How does an antibody grip a surface that mixes acidic side chains, arginines and histidines with only small patches of hydrocarbon? Every polar group it covers gives up water and needs something in return. That is the problem posed by this site on single-stranded DNA-binding protein from Actinomycetes.

The target sequence: MSGETTTTVVGNLTDDPELHHTPVGPVVSFTVATAARVLDRASGEWKDGDPLFLRCSLWHTPAEHAAASLHRGARVIVTGRLRQRSFETPGGEKRTVIELAADEVGASLRFAPTRVRLPLRDASDGVTPASA

The starting antibody Fv: VH: EVQLQESGPSLVKPSQTLSLTCSVTGDSVTSKTWSWIRKFPGNKLEYMGYINYEGDTYYHPSLKSRISITRDTSKNQYYLQLNSVTTEDTATYYCASLTGKVWGAGTTVTVSS VL: DIVLTQSPATLSVTPGDSVSLSCRASQSISFFLHWYQQKSHESPRLLIKYAENLESGIPSRFSGSGSGTDFTLSINSVETEDFGMYFCQQVSSSTYTFGGGTKLEIK

Predicted structure:
């Protein structure tokens, strides 16, 4: 997969996730605010820099779980592939954005506990382990 | 702090186009997915459609031939157009965030000759 | 379309009573159900998302339960401010549908 950048970002949701149902399946979008670590030259210590805001998307069953589990302010660990996307606004201005095509999203336990909500089990279904 | 406010005509004649505006304050119209929802006389709610942060739209299948949702990022507004209205389109129209956390106050539109 | 049937259509109670409102789906929607309150001359207010998750700022006397096709909104010790309409909404498919509502009114 030459040319793709795989990364892990950790940060807080700026708002509740948005779940969309598309013809090819469910997708959730959310933005993670993450602070870059920078070296403070005066003290020699690492400090949080200005936040980076990264829009993320996650597909299929994990998207539904993320929408039901996460909220504004939740601290998350997201792994995925960084993508640069360029487009032109209706006014003709060219814009470039960096987005994360997420593969996994997890709640960070660094500052708060979380509860594992077991998937719904229907007697006729049996897809529960795949959601874990 | 996110606030939504609908505006537009309160009376529209049959066969005309209903045009409504939602003004967004406290957030950018491109930061979220925004919806139009209407409430008919008799308290029936119908989800009409949305426009997402990329400008992609979704429309309820029963409205798909008549509905258009657009936005203007410079005015921080998004819009509803509903063509060829009939008296059955008489309703209170709401703008709302996709998640349902934020709603406008609603605007009542009567379709009558 | 997924049809949501709310019952009863009207529920008359005295402040302090505990009540349950029903929403039944025509097919399984897993846990993808929201509950809204709408008082006269106001816009809808989100109470519960995804069957059981209380929205921020909503009093803890409200709770939601259920999955699959049968869902319940419970109000423990109704207060005078709670009277109004209650709607459920399914969000399991792209055609989001609402129930017909339950009117909670003072006896």
């Amino acid at each position: 997969m030459s040319g793709e950048t795989t990364t892990t970002v950790v940060g807080n949701l700026t708002d509740d996730p948005e779940l969309h149902h598309t013809p090819v399946g469910p997708v959730v979008s959310f933005t993670v605010a993450t602070a870059a670590r920078v070296l403070d030259r005066a003290s020699g210590e690492w400090k949080d820099g200005d936040p980076l805001f990264l829009r993320c998307s996650l597909w299929h069953t994990p998207a539904e779980h993320a929408a039901a589990s996460l909220h504004r302010g939740a601290r998350v660990i997201v792994t995925g592939r960084l993508r640069q996307r360029s487009f032109e606004t209706p006014g003709g201005e060219k814009r470039t954005v960096i987005e994360l095509a997420a593969d996994e999203v997890g709640a960070s336990l660094r500052f708060a506990p979380t509860r594992v909500r077991l998937p719904l089990r229907d007697a006729s279904d049996g897809v529960t382990p795949a959601s874990a | 702090e996110v606030q939504l406010q609908e505006s537009g005509p309160s009376l529209v004649k049959p066969s005309q186009t209903l045009s409504l505006t939602c003004s967004v304050t406290g957030d950018s119209v491109t930061s979220k997915t925004w919806s139009w929802i209407r409430k008919f006389p008799g308290n029936k709610l119908e989800y009409m459609g949305y426009i997402n942060y990329e400008g992609d739209t979704y429309y309820h299948p029963s409205l798909k031939s008549r509905i258009s949702i657009t936005r203007d990022t410079s005015k921080n507004q998004y819009y509803l157009q509903l063509n060829s209205v009939t008296t059955e389109d008489t309703a209170t129209y709401y703008c709302a965030s996709l998640t349902g956390k934020v709603w406008g106050a609603g605007t009542t539109v009567t379709v009558s000759s | 379309d997924i049809v949501l049937t709310q019952s009863p259509a009207t529920l008359s109670v005295t402040p302090g009573d505990s009540v349950s409102l029903s929403c039944r789906a025509s097919q399984s929607i897993s846990f993808f159900l929201h509950w809204y309150q709408q008082k006269s001359h106001e816009s809808p207010r989100l109470l519960i998302k995804y069957a059981e998750n209380l929205e921020s700022g909503i009093p803890s006397r409200f709770s939601g339960s259920g999955s699959g096709t049968d869902f319940t909104l419970s109000i423990n010790s109704v207060e005078t401010e709670d009277f109004g309409m209650y709607f459920c909404q399914q969000v399991s498919s792209s055609t989001y549908t609402f129930g017909g509502g339950t009117k909670l009114e003072i006896k």

HC and LC mark residues of the antibody's heavy and light chains, numbered sequentially along each, and residues without a prefix belong to the target. All structures and changes in binding here come from computation, not measurement. Each step modifies the incumbent, the best design so far, and is judged against it.

We begin with HC Leu98 to Phe in CDR-H3, where the leucine rests against His20. When this substitution is introduced, the modelled complex is tighter. The phenylalanine covers Glu18 and Leu19 as well as His20, while LC Val91 gains a backbone hydrogen bond to His21 and LC Ser94 loses its packing there. A broad, flat ring probably fills the space over this strand better. The variant becomes the incumbent.

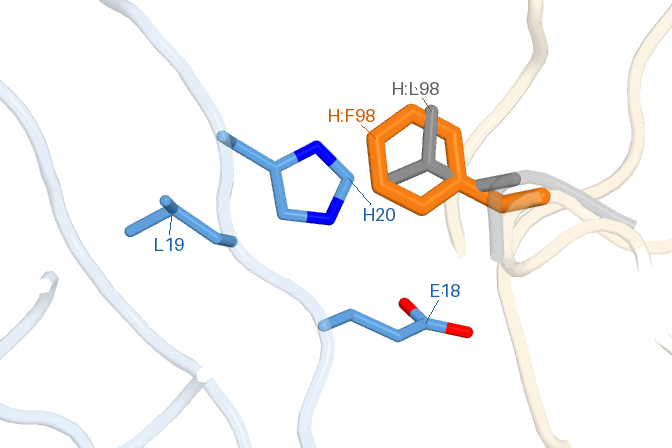
HC Leu98 to Phe beside Glu18, Leu19 and His20, with the old side chain gray, the new one orange and target residues blue. The close-ups each come from a single predicted structure, whose polar contacts are dashed; the discussion ignores those that don't recur across predictions.

Next door, HC Thr99 only grazes Asp16, Pro17 and Glu18. In our computational screen, HC Thr99 to Ile is predicted to leave binding essentially unchanged. The isoleucine does pack on Glu18, but extra hydrocarbon against a charged residue seems to buy little. The threonine stays.

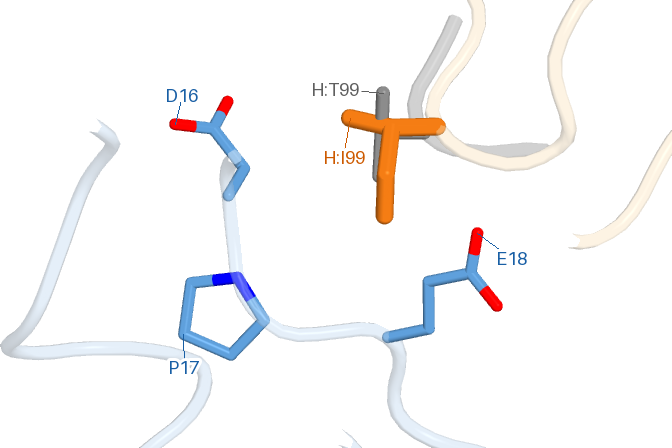
HC Thr99 to Ile, with Asp16, Pro17 and Glu18.

HC Thr33 to Ile alters a CDR-H1 residue that hydrogen bonds to Glu18 through both backbone and side chain, and packs on His20. As a result, much of the predicted affinity is lost, and the model cannot place the antibody with confidence. Isoleucine keeps threonine's branched shape but puts hydrocarbon where the hydroxyl was, likely leaving Glu18 short of a partner.

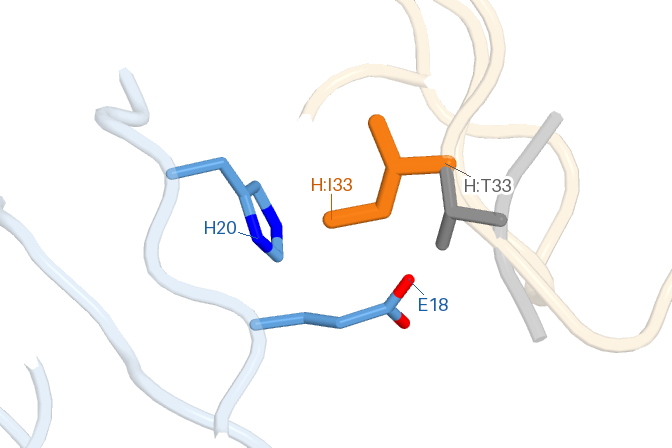
HC Thr33 to Ile, with Glu18 and His20.

HC Asp27, also in CDR-H1, sits near the like-charged Asp15. Against the target, HC Asp27 to Lys makes for a binder predicted to be about the same. The lysine forms a salt bridge with Asp15 but comes close to Arg72, so it may simply trade one repulsion for another. The incumbent stands.

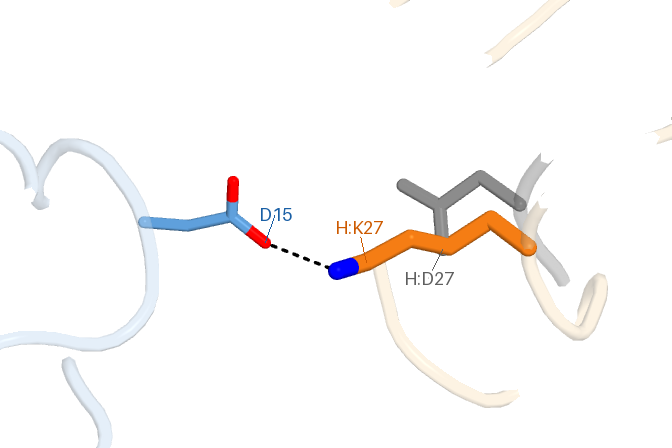
HC Asp27 to Lys, with Asp15.

The next step pairs LC Lys49 to Arg with LC Ser93 to Asn. The framework lysine forms a salt bridge with Asp16, and the CDR-L3 serine brushes His21. With both introduced, the modelled complex is no different. Arginine keeps the bridge and adds a hydrogen bond to His71, while asparagine remains on the margin. The extra bond brings no evident benefit, and neither substitution is kept.

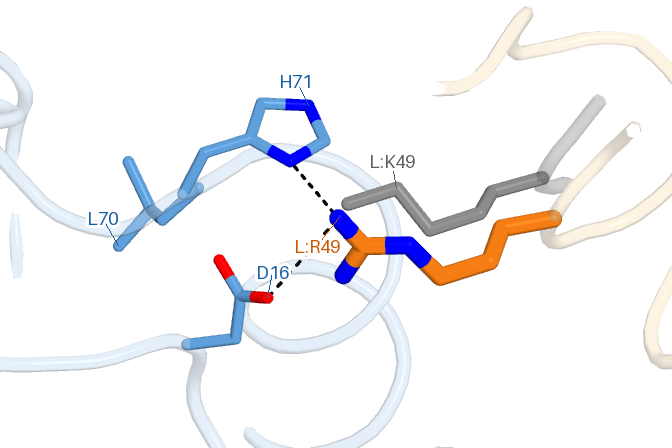
LC Lys49 to Arg, with Asp16, Leu70 and His71.

HC Thr33 to Leu returns to the threonine that bonds to Glu18 and leans on His20. Our screen predicts far weaker binding, with no dependable bound arrangement. Leucine branches farther from the backbone than isoleucine, yet fares similarly, which points to the missing hydroxyl, the added bulk, or both.

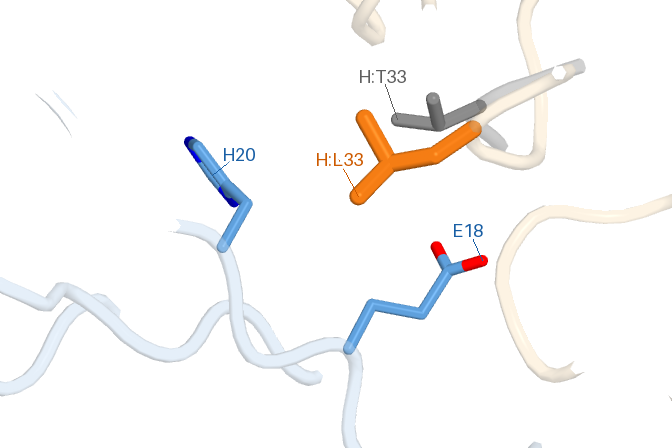
HC Thr33 to Leu, with Glu18 and His20.

Now HC Thr33 to Asn is combined with HC Tyr50 to His. Both original residues pack on His20; the threonine also bonds to Glu18, and the CDR-H2 tyrosine to His20. As a result of the pair, predicted affinity drops sharply, and the antibody's position becomes uncertain. Both replacements can hydrogen bond, but perhaps not with the required reach and angle. Their separate effects cannot be told apart.

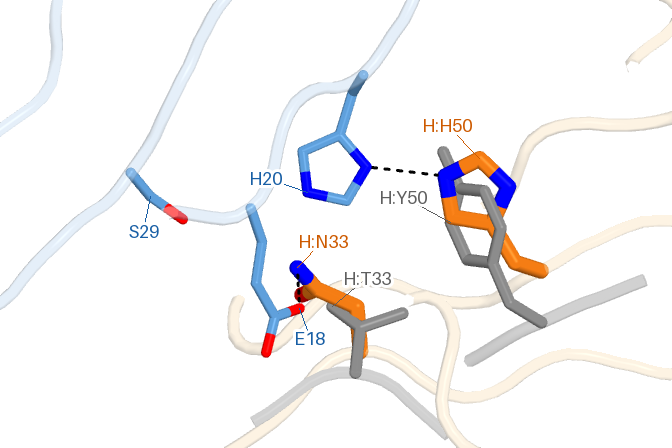
HC Thr33 to Asn and HC Tyr50 to His, with Glu18, His20 and Ser29.

LC Ser94 to Arg puts a long, charged side chain in CDR-L3, where the serine makes only glancing contact with His21. This makes for an essentially unchanged binder in the prediction. Arginine packs on His21, though the cost of restraining such a flexible chain may cancel the gain. The serine is retained.

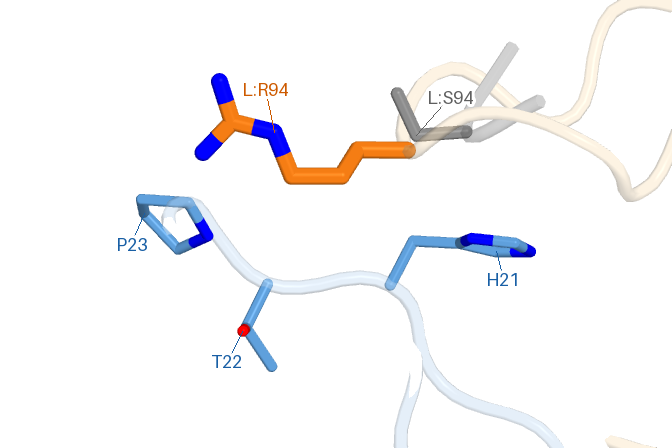
LC Ser94 to Arg, with His21, Thr22 and Pro23.

In CDR-L2, LC Glu52 forms a salt bridge with Arg117. When LC Glu52 to Ala is introduced, the modelled complex is far weaker, and no reliable binding geometry emerges. A methyl group offers the arginine neither charge nor hydrogen bonds, suggesting that this ion pair is an anchor.

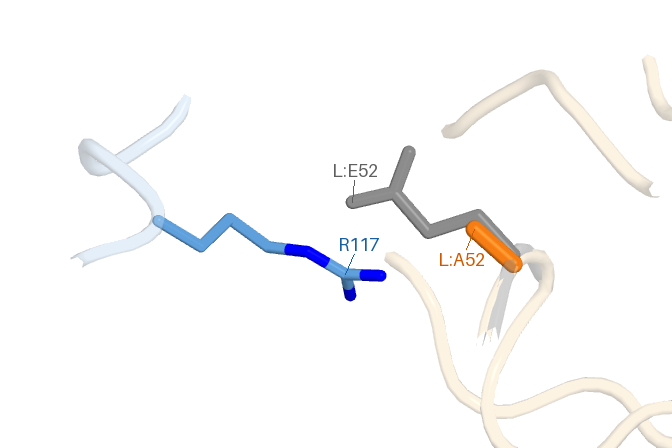
LC Glu52 to Ala, laid onto the earlier design's pose, with Arg117.

LC Ser93 to Thr adds a methyl group to a residue that scarcely reaches His21. The screen predicts no real change in binding. Threonine touches His21 just as lightly, so this position seems to contribute little, and the incumbent is kept.

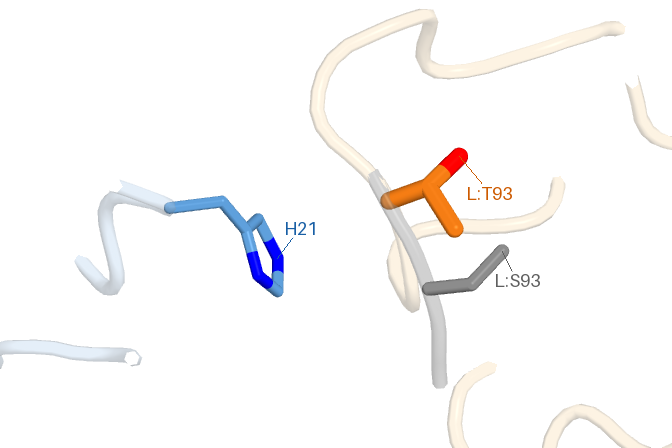
LC Ser93 to Thr, with His21.

LC Glu52 to Tyr swaps the salt-bridge partner of Arg117 for an aromatic ring. As a result, a great deal of predicted affinity is lost, and the model settles on no convincing complex. Tyrosine can stack against arginine in principle, but here it does no better than alanine. The common factor is the missing carboxylate.

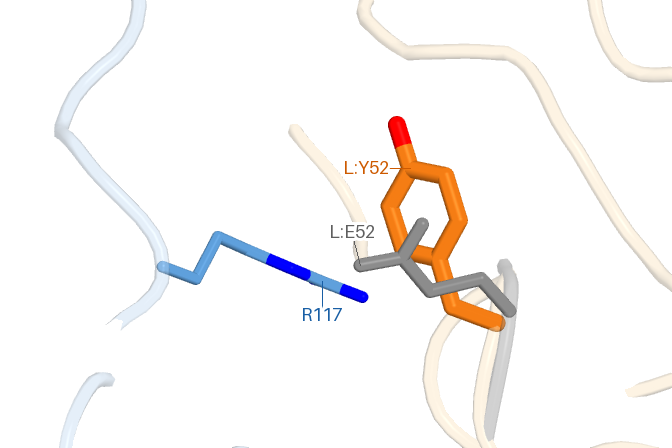
LC Glu52 to Tyr, laid onto the earlier design's pose, with Arg117.

Two CDR-H2 substitutions come together: HC Asn52 to Asp and HC Glu54 to Asp. The asparagine has no steady contact with the target, while the glutamate pairs with Arg85 and lies near the like-charged Glu99. Together they make for a better predicted binder. HC Asp52 just brushes His20, and HC Asp54 keeps the salt bridge, still near Glu99. These contacts hardly explain the gain, although a shorter acid might hold Arg85 with less loss of freedom. Neither substitution can be credited alone, and both enter the incumbent.

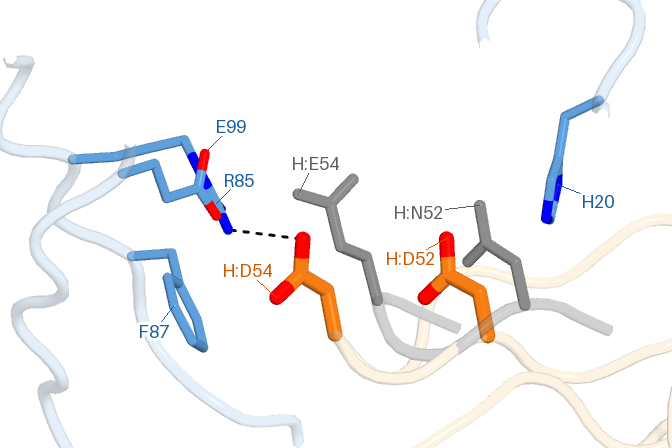
HC Asn52 to Asp and HC Glu54 to Asp, with His20, Arg85, Phe87 and Glu99.

HC Phe98 to Ala is tried alongside LC Ser93 to His. The phenylalanine spans Glu18, Leu19 and His20, whereas the serine is at the fringe of His21. When both are introduced, the modelled complex is much weaker and its arrangement is in doubt. Losing the ring is the likelier cause, since LC position 93 has tolerated other residues, but the histidine is not tested separately.

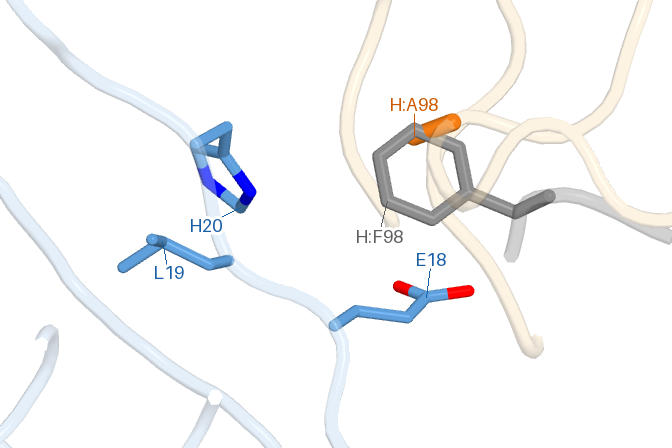
HC Phe98 to Ala, with Glu18, Leu19 and His20.

In CDR-L1, LC Phe32 packs on Leu19 and Glu64. Our screen predicts that LC Phe32 to Leu strengthens binding. The leucine keeps Glu64 and lets go of Leu19, while neighboring LC Phe31 gains packing on Glu64 and His65. A smaller side chain may allow the loop to settle closer to this helix. This design takes over as the incumbent.

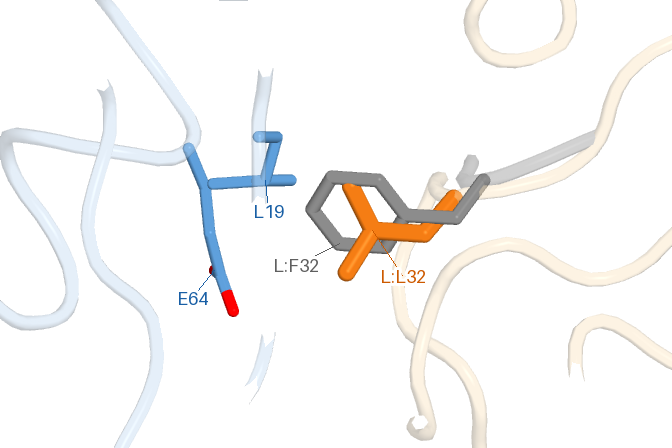
LC Phe32 to Leu, with Leu19 and Glu64.

HC Thr33 to His is paired with HC Asp54 to Glu, changing the partner of Glu18 and His20 along with the acid that holds Arg85. As a result, predicted affinity falls steeply. The glutamate bridges and packs on Arg85, and the histidine bonds to and packs on His20, but both hydrogen bonds to Glu18 are gone. HC Phe98 also leaves Glu18, and HC Tyr53 loses its bond to Ser29; new contacts from HC Thr99 and LC Tyr96 do not compensate. Earlier incumbents carried HC Glu54, so suspicion falls mainly on the histidine, though the pair cannot be separated.

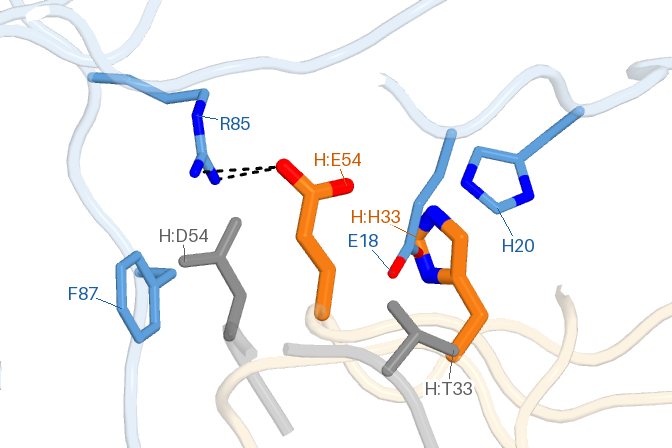
HC Thr33 to His and HC Asp54 to Glu, with Glu18, His20, Arg85 and Phe87.

LC Tyr50, in CDR-L2, lies against Ala67 and Ala68 on the target's helix. LC Tyr50 to Asn makes for a far worse predicted binder. Asparagine still touches Ala68 and hydrogen bonds to the backbone of Ala67, but no longer packs on that residue. Alanines leave a flat, nonpolar patch, which a broad ring probably covers much better than a small amide.

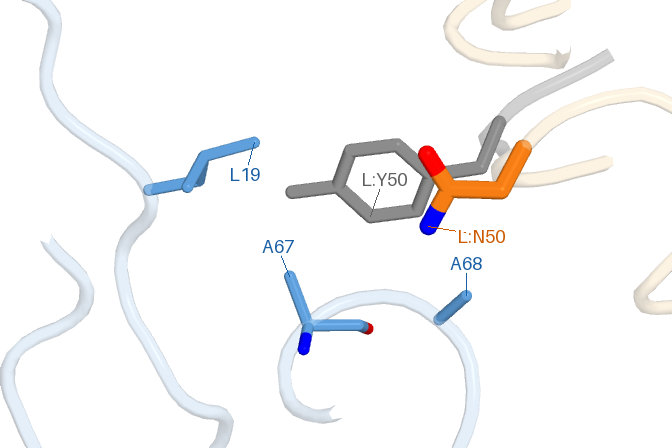
LC Tyr50 to Asn, with Leu19, Ala67 and Ala68.

LC Tyr50 to His tries a different ring against the same two alanines. When it is introduced, the modelled complex is weaker, though less drastically than with asparagine. Histidine packs on both alanines, and LC Leu32 picks up Leu19. A smaller, more polar ring appears to be only a partial stand-in, so the tyrosine stays.

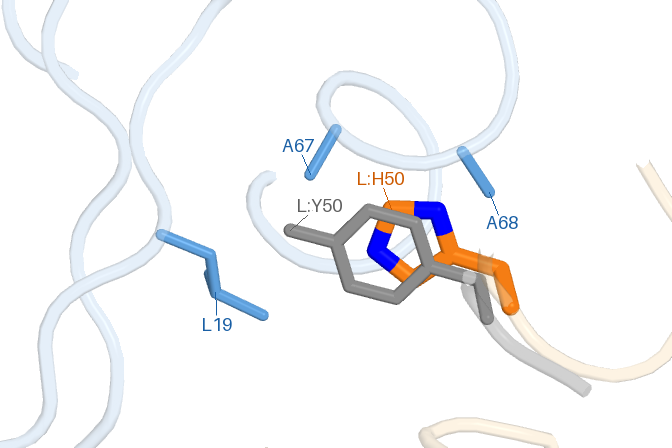
LC Tyr50 to His, with Leu19, Ala67 and Ala68.

The best design overall carries HC Leu98 to Phe, HC Asn52 to Asp, HC Glu54 to Asp and LC Phe32 to Leu. It is predicted to bind far better than the start, with a confidently modelled interface.

Its sequence: VH: EVQLQESGPSLVKPSQTLSLTCSVTGDSVTSKTWSWIRKFPGNKLEYMGYIDYDGDTYYHPSLKSRISITRDTSKNQYYLQLNSVTTEDTATYYCASFTGKVWGAGTTVTVSS VL: DIVLTQSPATLSVTPGDSVSLSCRASQSISFLLHWYQQKSHESPRLLIKYAENLESGIPSRFSGSGSGTDFTLSINSVETEDFGMYFCQQVSSSTYTFGGGTKLEIK

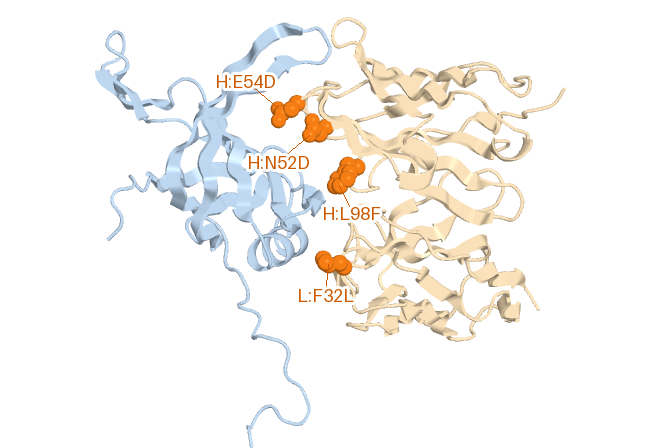
The whole final complex, with the target pale blue, the binder pale orange and side chains that differ from the start as orange spheres.

For this target, the predictions favor a close fit along the strand from Glu18 to His21. That means a small hydroxyl-bearing threonine at HC 33 for Glu18, a broad phenylalanine at HC 98, and the original tyrosine at HC 50 beside His20. On the helix, they favor tyrosine at LC 50 over the alanines, and leucine at LC 32 next to LC Phe31. The arginines are met by acids: glutamate at LC 52 for Arg117, and aspartate at HC 54 for Arg85, favored in combination with HC Asp52.

The changes to avoid are larger or nonpolar residues at HC 33, loss of the charge at LC 52, and smaller rings or no ring at LC 50 and probably HC 98. The substitutions tried at HC 27, HC 99, LC 49 and LC 94 add contacts without adding predicted affinity, so a new contact alone is a poor reason to keep one.